# Side-chain chemistry at the interface between a minibinder and PhnG

This site on PhnG, a protein of the phosphonate C-P lyase system of Pseudomonadota, poses a mixed chemical problem. A β-strand offers backbone hydrogen bonds and nonpolar side chains, while charged groups line the neighbouring strands and helix. A binder must cover the nonpolar surface without stranding those charges away from water.

Target sequence: MDLSQNEAARKHWISMLSQALPEELETAFEALAESPDYRWLRPAESGLAMVRARAGGTGQRFNLGETTMTRASILLGDTAGHGYLIGRNKRHAELAAVFDALLQQPSLQSKLLESVIQPIAERLHSNKKQQSQETDKTRVEFFTMVRGESD

Starting minibinder, 93 residues: STGSLEFYMRGDGDEDPGTREPIFDFISDNMKLFAILRLDEDGDYTVLSASLEVNGTETDLDPENFEVEPDEDGYLTLTYTVPYEELVALLNQ

The two are predicted to dock like this:
């Protein structure tokens, strides 16, 4: 498989797993023919995530966002899996990491893309336009403030 | 003049540097950063690829414009620095 195509596919399923409903991942996990044998690389942990912007090289820093994120990393054989999500659901992060690792296995990839990832993507598609409109409104107010103070 | 974006969150470094790249994924109300990093044998992180989604519009970010700074608690600061006008255009999507 082409390395750049593999990276794009993985970006997609990591994003879908992070936005899954917890029950979608639990159901998929219980449906696996065998329980995967994985170990922790990084136990599930909730922590701060922040983004700031700084204008003019020496200008004031503005918080663009901060949230609680939960992340987990596991090792399945030699394959690392990573899970990220907003909020504090540690089991969700664990399962996201497990499915990231499983999806990297060629023998399981097509099956899990169809049975796990595609349904999540379809559910999220209909919600995306409303989220985008709310985000645009907030963004405009921030940029006006930053530019005015720089000049 | 320049501007920068600083993304701060817990890293998920690989125990086997140079061959496995940690994924760095940040999500907020209006931004999503996805970056692939490499942890080298000296303990330094390098960004291999990155993309930023702002208001549903995705832009590839040049890895050469990033600096990565780990702290002792396993958190990473990824700092993306570009000319100010480019930063404003990126954030106004």
């Amino acid at each position: 498989m082409d390395l750049s195509q593999n990276e794009a596919a993985r970006k997609h399923w990591i994003s879908m797993l992070s936005q899954a409903l917890p029950e979608e991942l639990e159901t998929a996990f219980e449906a696996l023919a065998e329980s995967p044998d994985y170990r922790w690389l990084r136990p599930a942990e909730s922590g701060l995530a922040m983004v700031r912007a700084r204008a003019g090289g020496t200008g004031q820093r503005f918080n663009l966002g901060e949230t609680t994120m939960t992340r987990a990393s596991i090792l399945l054989g030699d394959t690392a899996g990573h899970g990220y999500l907003i909020g504090r659901n540690k089991r969700h992060a664990e399962l996201a990491a497990v499915f990231d690792a499983l999806l990297q296995q060629p023998s399981l990839q097509s099956k899990l893309l169809e049975s796990v990832i595609q349904p999540i993507a379809e559910r999220l598609h209909s919600n995306k336009k409303q989220q985008s409109q709310e985000t645009d409104k907030t963004r405009v107010e921030f940029f006006t403030m930053v530019r005015g103070e720089s000049d | 003049s320049t501007g920068s974006l600083e993304f701060y969150m817990r890293g998920d470094g690989d125990e086997d540097p140079g061959t496995r790249e940690p994924i760095f994924d940040f999500i907020s109300d209006n931004m999503k950063l996805f970056a692939i990093l490499r942890l080298d044998e000296d303990g330094d992180y390098t960004v291999l690829s990155a993309s930023l989604e702002v208001n549903g519009t995705e832009t590839d970010l040049d890895p050469e414009n990033f600096e990565v700074e780990p702290d002792e608690d396993g958190y990473l600061t990824l700092t993306y620095t570009v000319p100010y006008e480019e930063l404003v255009a990126l954030l106004n999507q």

The binder's first strand pairs with the target through backbone hydrogen bonds to target M50, R52, R54 and G56, and its second and third strands lie against the target's sheet and N-terminal helix. All structures and binding changes described here are computational predictions rather than observations. Every mutation is in the binder, and each mutant is made from, and compared with, the best design so far.

## F26G

As long as F26G is included, the binder is predicted to fall far short of the starting design. F26, on the binder's second strand, rests against target A49, M50 and V51, and the glycine mutant has no dependable binding pose. Removing the ring probably uncovers this nonpolar patch, and glycine may also loosen the strand.

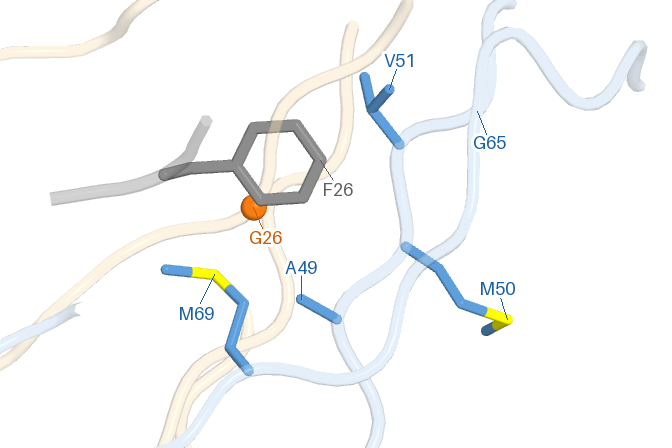
F26G, overlaid on the earlier pose near target A49, M50 and V51, with the old side chain in gray, the new residue in orange and target residues in blue. Dashes in these pictures mark polar contacts in a single prediction; some don't hold up in repeat predictions, and the text doesn't count them.

## E53K

Versus the starting design, the E53K mutant is probably a much weaker binder. E53, on the binder's fifth strand, has no persistent partner on the target, yet lysine leaves the complex without a well-defined arrangement. The contacts do not explain this, although the glutamate may matter at longer range or within the binder.

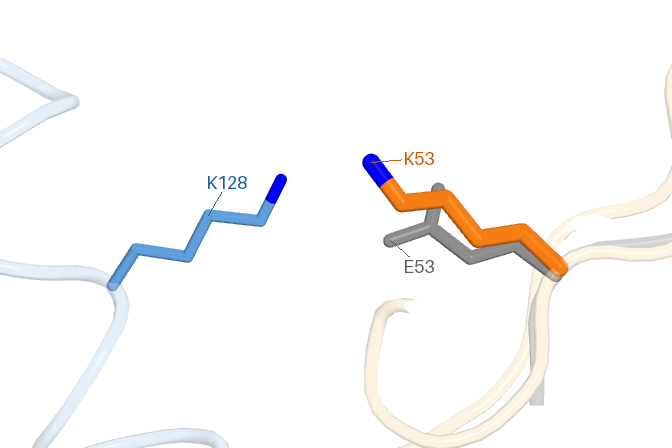
E53K, overlaid on the earlier pose near target K128.

## S51R

The binder bearing S51R is predicted to engage the target far less tightly. S51, also on the binder's fifth strand, forms a hydrogen bond with target K11, and the mutant cannot be docked reliably. Arginine plausibly crowds the lysine and sets a second positive charge where a small hydroxyl suits it.

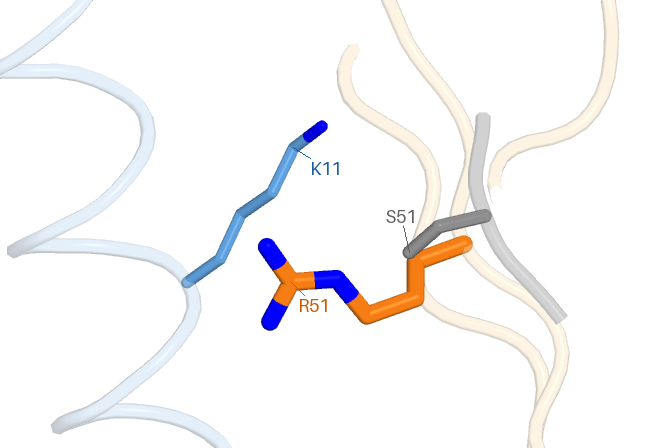
S51R beside target K11.

## E53V

With E53V in place, predicted binding falls sharply. Again no lasting contact is given up, and again no credible pose emerges. Since valine is neutral, added positive charge cannot be the whole explanation at this position, and the loss of glutamate itself seems the likelier cause.

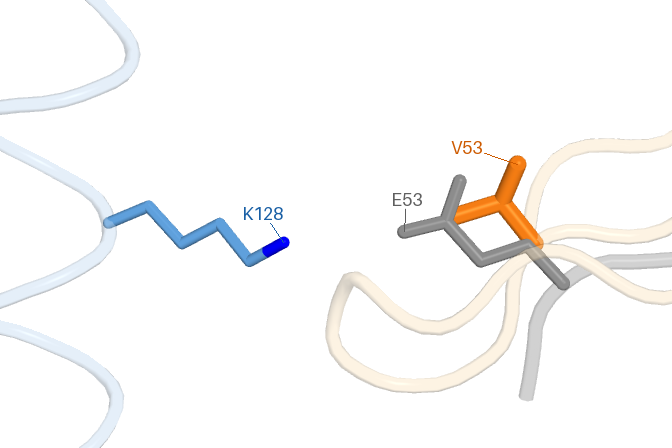
E53V near target K128.

## F7Y, I23L and Y75R

A binder that includes F7Y, I23L and Y75R is expected to perform much worse than the starting design. Binder F7 lies against target V51, and binder Y75 grazes target G47 and L48. Binder I23 packs against target R10, I14 and Y84, with a backbone hydrogen bond to the last. The mutant's placement is uncertain, and this comparison cannot separate the added hydroxyl, the shifted branch and the new charge.

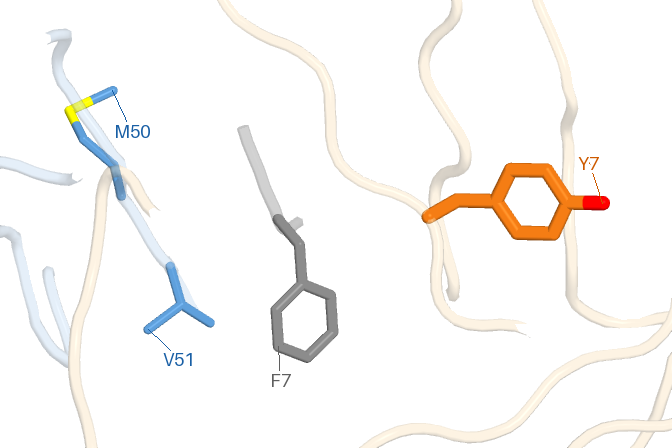
F7Y, overlaid on the earlier pose near target M50 and V51.

## F7V, M9L and R10E

Against the starting design, the mutant with F7V, M9L and R10E is likely to be far weaker. On the binder's first strand, F7 covers target V51, M9 covers target A49 and M69, and R10 forms a salt bridge with target E45. No convincing complex remains. Poorer nonpolar packing or repulsion from E45 could be responsible, but no mutation can be singled out.

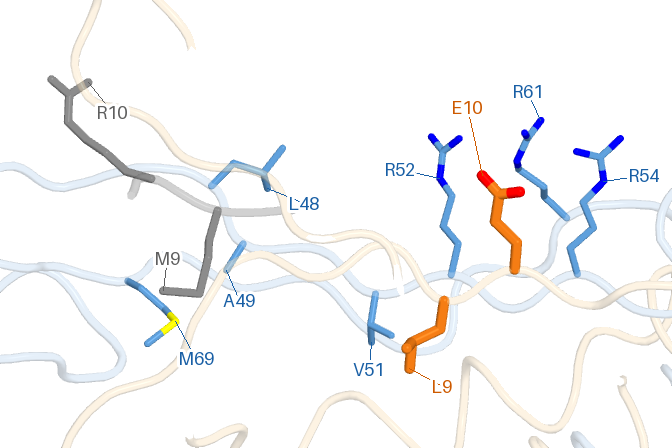
M9L and R10E, overlaid on the earlier pose, with target A49, V51, R52 and M69 among the residues drawn.

## E53R

The binder bearing E53R is modelled as holding the target much less tightly, and its pose is unresolved. Lysine, valine and arginine thus fare alike at a position with no stable target contact. All remove a carboxylate, which may complement nearby target K128 or support the binder's own fold.

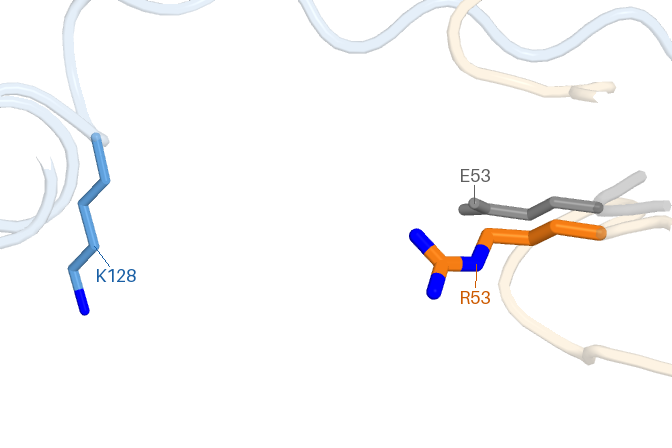
E53R near target K128.

## I36N, N55H and Q93N

With I36N, N55H and Q93N in place, computed binding drops steeply. Binder I36, on the third strand, packs against target E7, binder N55 touches target T135 from a loop, and the terminal Q93 has no regular partner. The mutant finds no trustworthy pose. A polar residue at 36 or a bulkier one at 55 might disturb packing, but their effects are confounded.

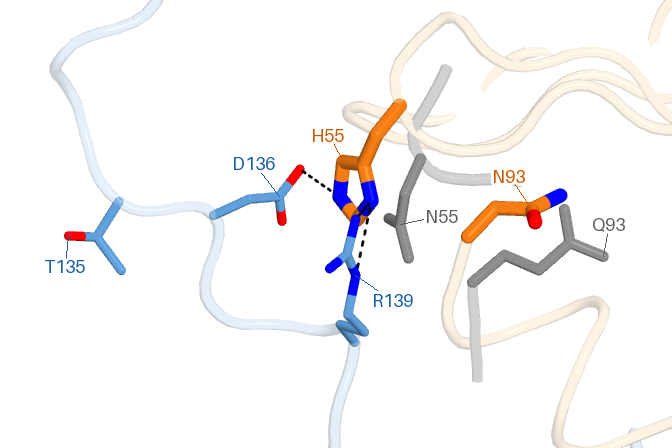
N55H and Q93N near target T135, D136 and R139.

## L5V, N92D and Q93E

With L5V, N92D and Q93E included, the binder is predicted to track the starting design closely. On the binder's first strand, L5 packs against target A53, whereas valine only brushes target V51, R52 and A53. At the binder's C-terminus, D92 gives up the contact of N92 with target F143, and position 93 stays free. These contacts appear dispensable, unless the mutations offset one another. The starting design remains the best design so far.

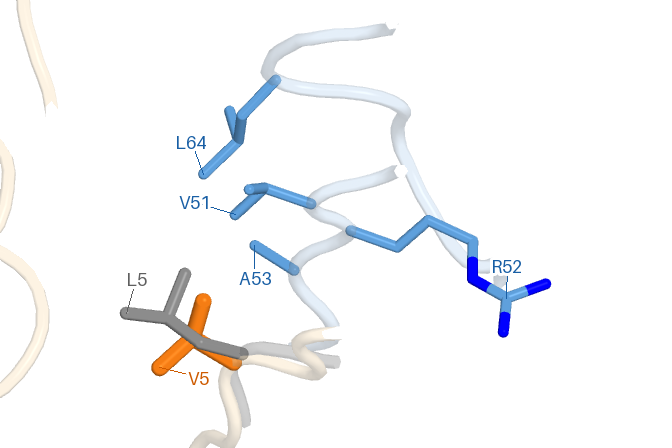
L5V beside target V51, R52, A53 and L64.

## M31D

Versus the starting design, the M31D mutant is probably the weaker binder by a wide margin. M31, on the binder's third strand, sits against target V51, as do binder F7 and F26. With aspartate, the binder has no clear position on the target, presumably because a carboxylate is costly to strip of water within a nonpolar cluster.

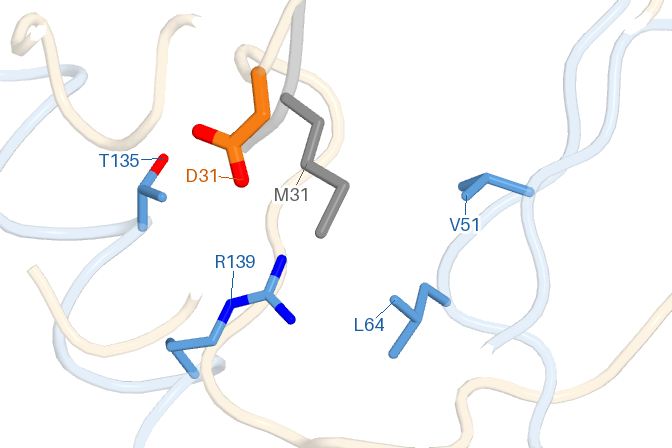
M31D, overlaid on the earlier pose near target V51, L64, T135 and R139.

## I36P

The binder bearing I36P is predicted to engage the target more tightly than the starting design does. Proline packs against target E7 just as isoleucine does, and binder I27 gains a contact with target M69. The local contacts do not account for the gain, but the ring may restrain the backbone in a favorable shape. I36P is carried forward in the best design so far.

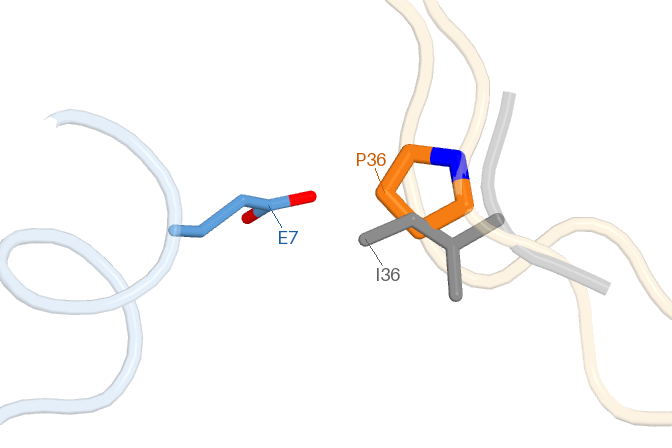
I36P beside target E7.

## F7Y

With F7Y added to the I36P design, predicted binding falls sharply. Binder F7 packs against target V51, whereas the tyrosine mutant settles into no reliable pose. The only difference is a hydroxyl, which probably lacks room or a hydrogen-bonding partner here. It may also suffice to explain the earlier triple mutant containing F7Y.

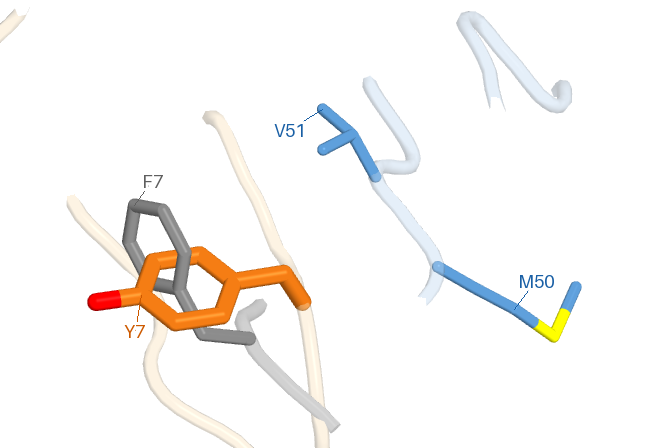
F7Y beside target M50 and V51.

## I27P

As long as I27P is included, the binder is expected to lag far behind the best design so far. Proline retains the contacts of isoleucine with target M69 and I86, and binder I23 gains packing against target Y84. However, binder M9, M31 and N92 lose their contacts with target Y84, L64 and F143, respectively. Lacking a backbone NH, proline may distort the second strand and so shift distant parts of the interface.

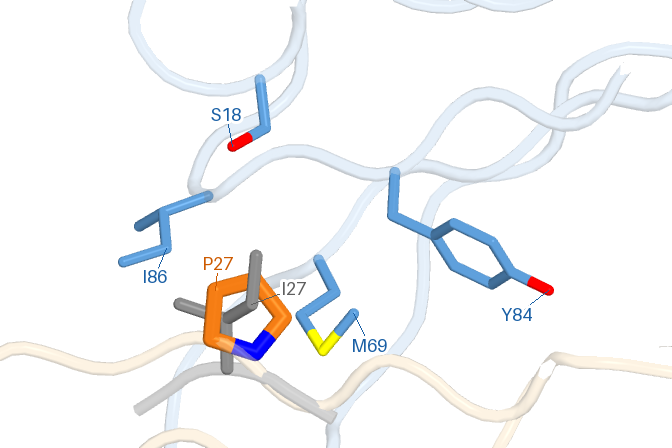
I27P beside target S18, M69, Y84 and I86.

## F24D

Compared with the best design so far, the F24D mutant is probably far weaker. F24, on the binder's second strand, makes only glancing contact with target Y84, yet aspartate leaves the binding mode undetermined. So small a contact hardly explains the loss. The ring may instead support the binder's own packing, and aspartate is also a poor strand former.

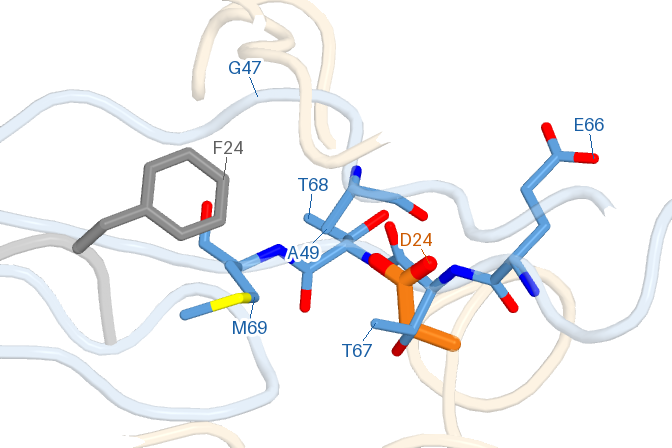
F24D, overlaid on the earlier pose near target G47, A49, E66, T67, T68 and M69.

## R10L

The binder bearing R10L is predicted to grip the target more tightly than the best design so far. Binder R10 forms a salt bridge with target E45 but also lies close to the like charge of target R42. Leucine gives up both interactions while still packing against target E45 and R71. Binder G11 gains a backbone hydrogen bond to target R42, and binder I23 meets target H82, although binder M31 leaves target L64. An uncharged side chain seems to suit a spot flanked by both charges. R10L is retained alongside I36P.

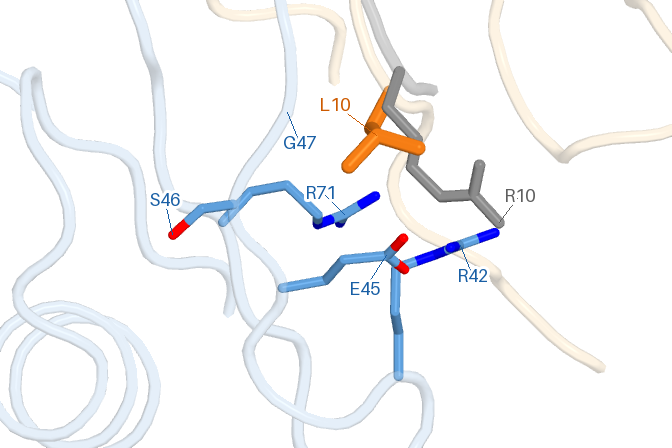
R10L among target R42, E45, S46, G47 and R71.

## S4T, D16E and D25Y

With S4T, D16E and D25Y in place, predicted binding rises above that of the best design so far. Binder T4 keeps the backbone hydrogen bond to target R54, and binder E16 just reaches target L41, where aspartate has no steady partner. Binder D25 packs only against target Y84, whereas tyrosine also covers target I14 and S15 and forms a hydrogen bond with S15. Binder M31 regains target L64. The tyrosine's wider reach is a plausible source of the gain, but no mutant isolates it. All three mutations are kept.

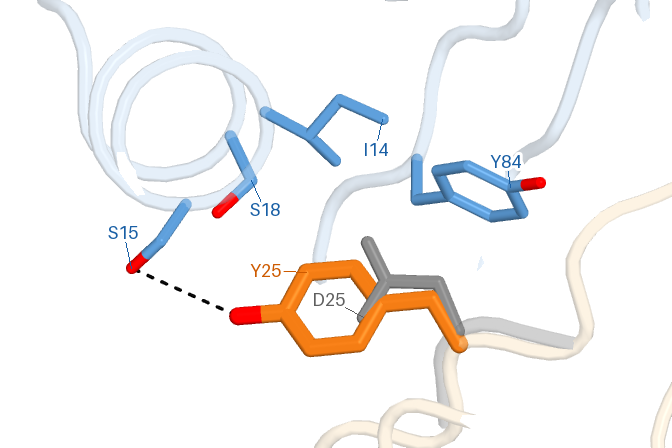
D25Y beside target I14, S15, S18 and Y84.

## What the predictions favor against PhnG

The best design overall combines S4T, R10L, D16E, D25Y and I36P. It is predicted to bind far better than the starting design, and its modelled interface is well defined.

Final sequence: STGTLEFYMLGDGDEEPGTREPIFYFISDNMKLFAPLRLDEDGDYTVLSASLEVNGTETDLDPENFEVEPDEDGYLTLTYTVPYEELVALLNQ

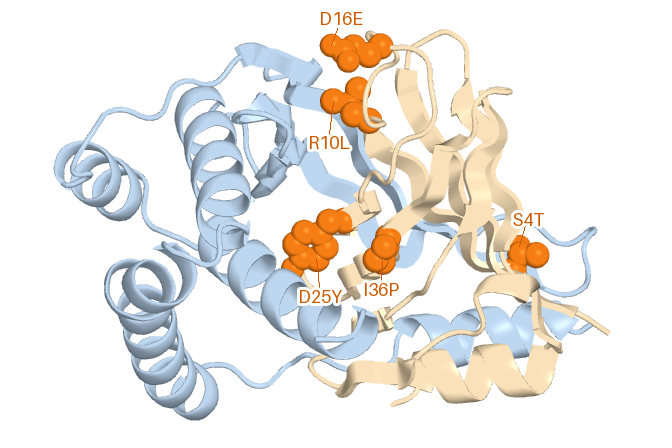
The final complex, with the target in pale blue, the binder in pale orange and the side chains that differ from the start as orange spheres.

The predictions favor a strand that pairs through binder positions 2, 4, 6 and 8 with target G56, R54, R52 and M50. Beside it, binder F7, F26 and M31 enclose target V51, while binder M9 and I27 cover target M69 and Y84. This core appears to need ample nonpolar side chains.

Around the core, the favored binder residues are an uncharged leucine at 10, near target R42, E45 and R71, and proline at 36, against target E7. Tyrosine at 25 is favored too, though only as part of a combination. Target K11 is met by the hydroxyl of binder S51 and the carboxylate of binder E58. Binder F24 and E53 are best kept despite making little or no direct contact, whereas positions 5, 92 and 93 appear more tolerant.

The computed results argue against adding a hydroxyl to binder F7, removing the ring at 26, or placing aspartate at 24 or 31. They also disfavor proline within the strand at 27, arginine at 51, and lysine, arginine or valine at 53.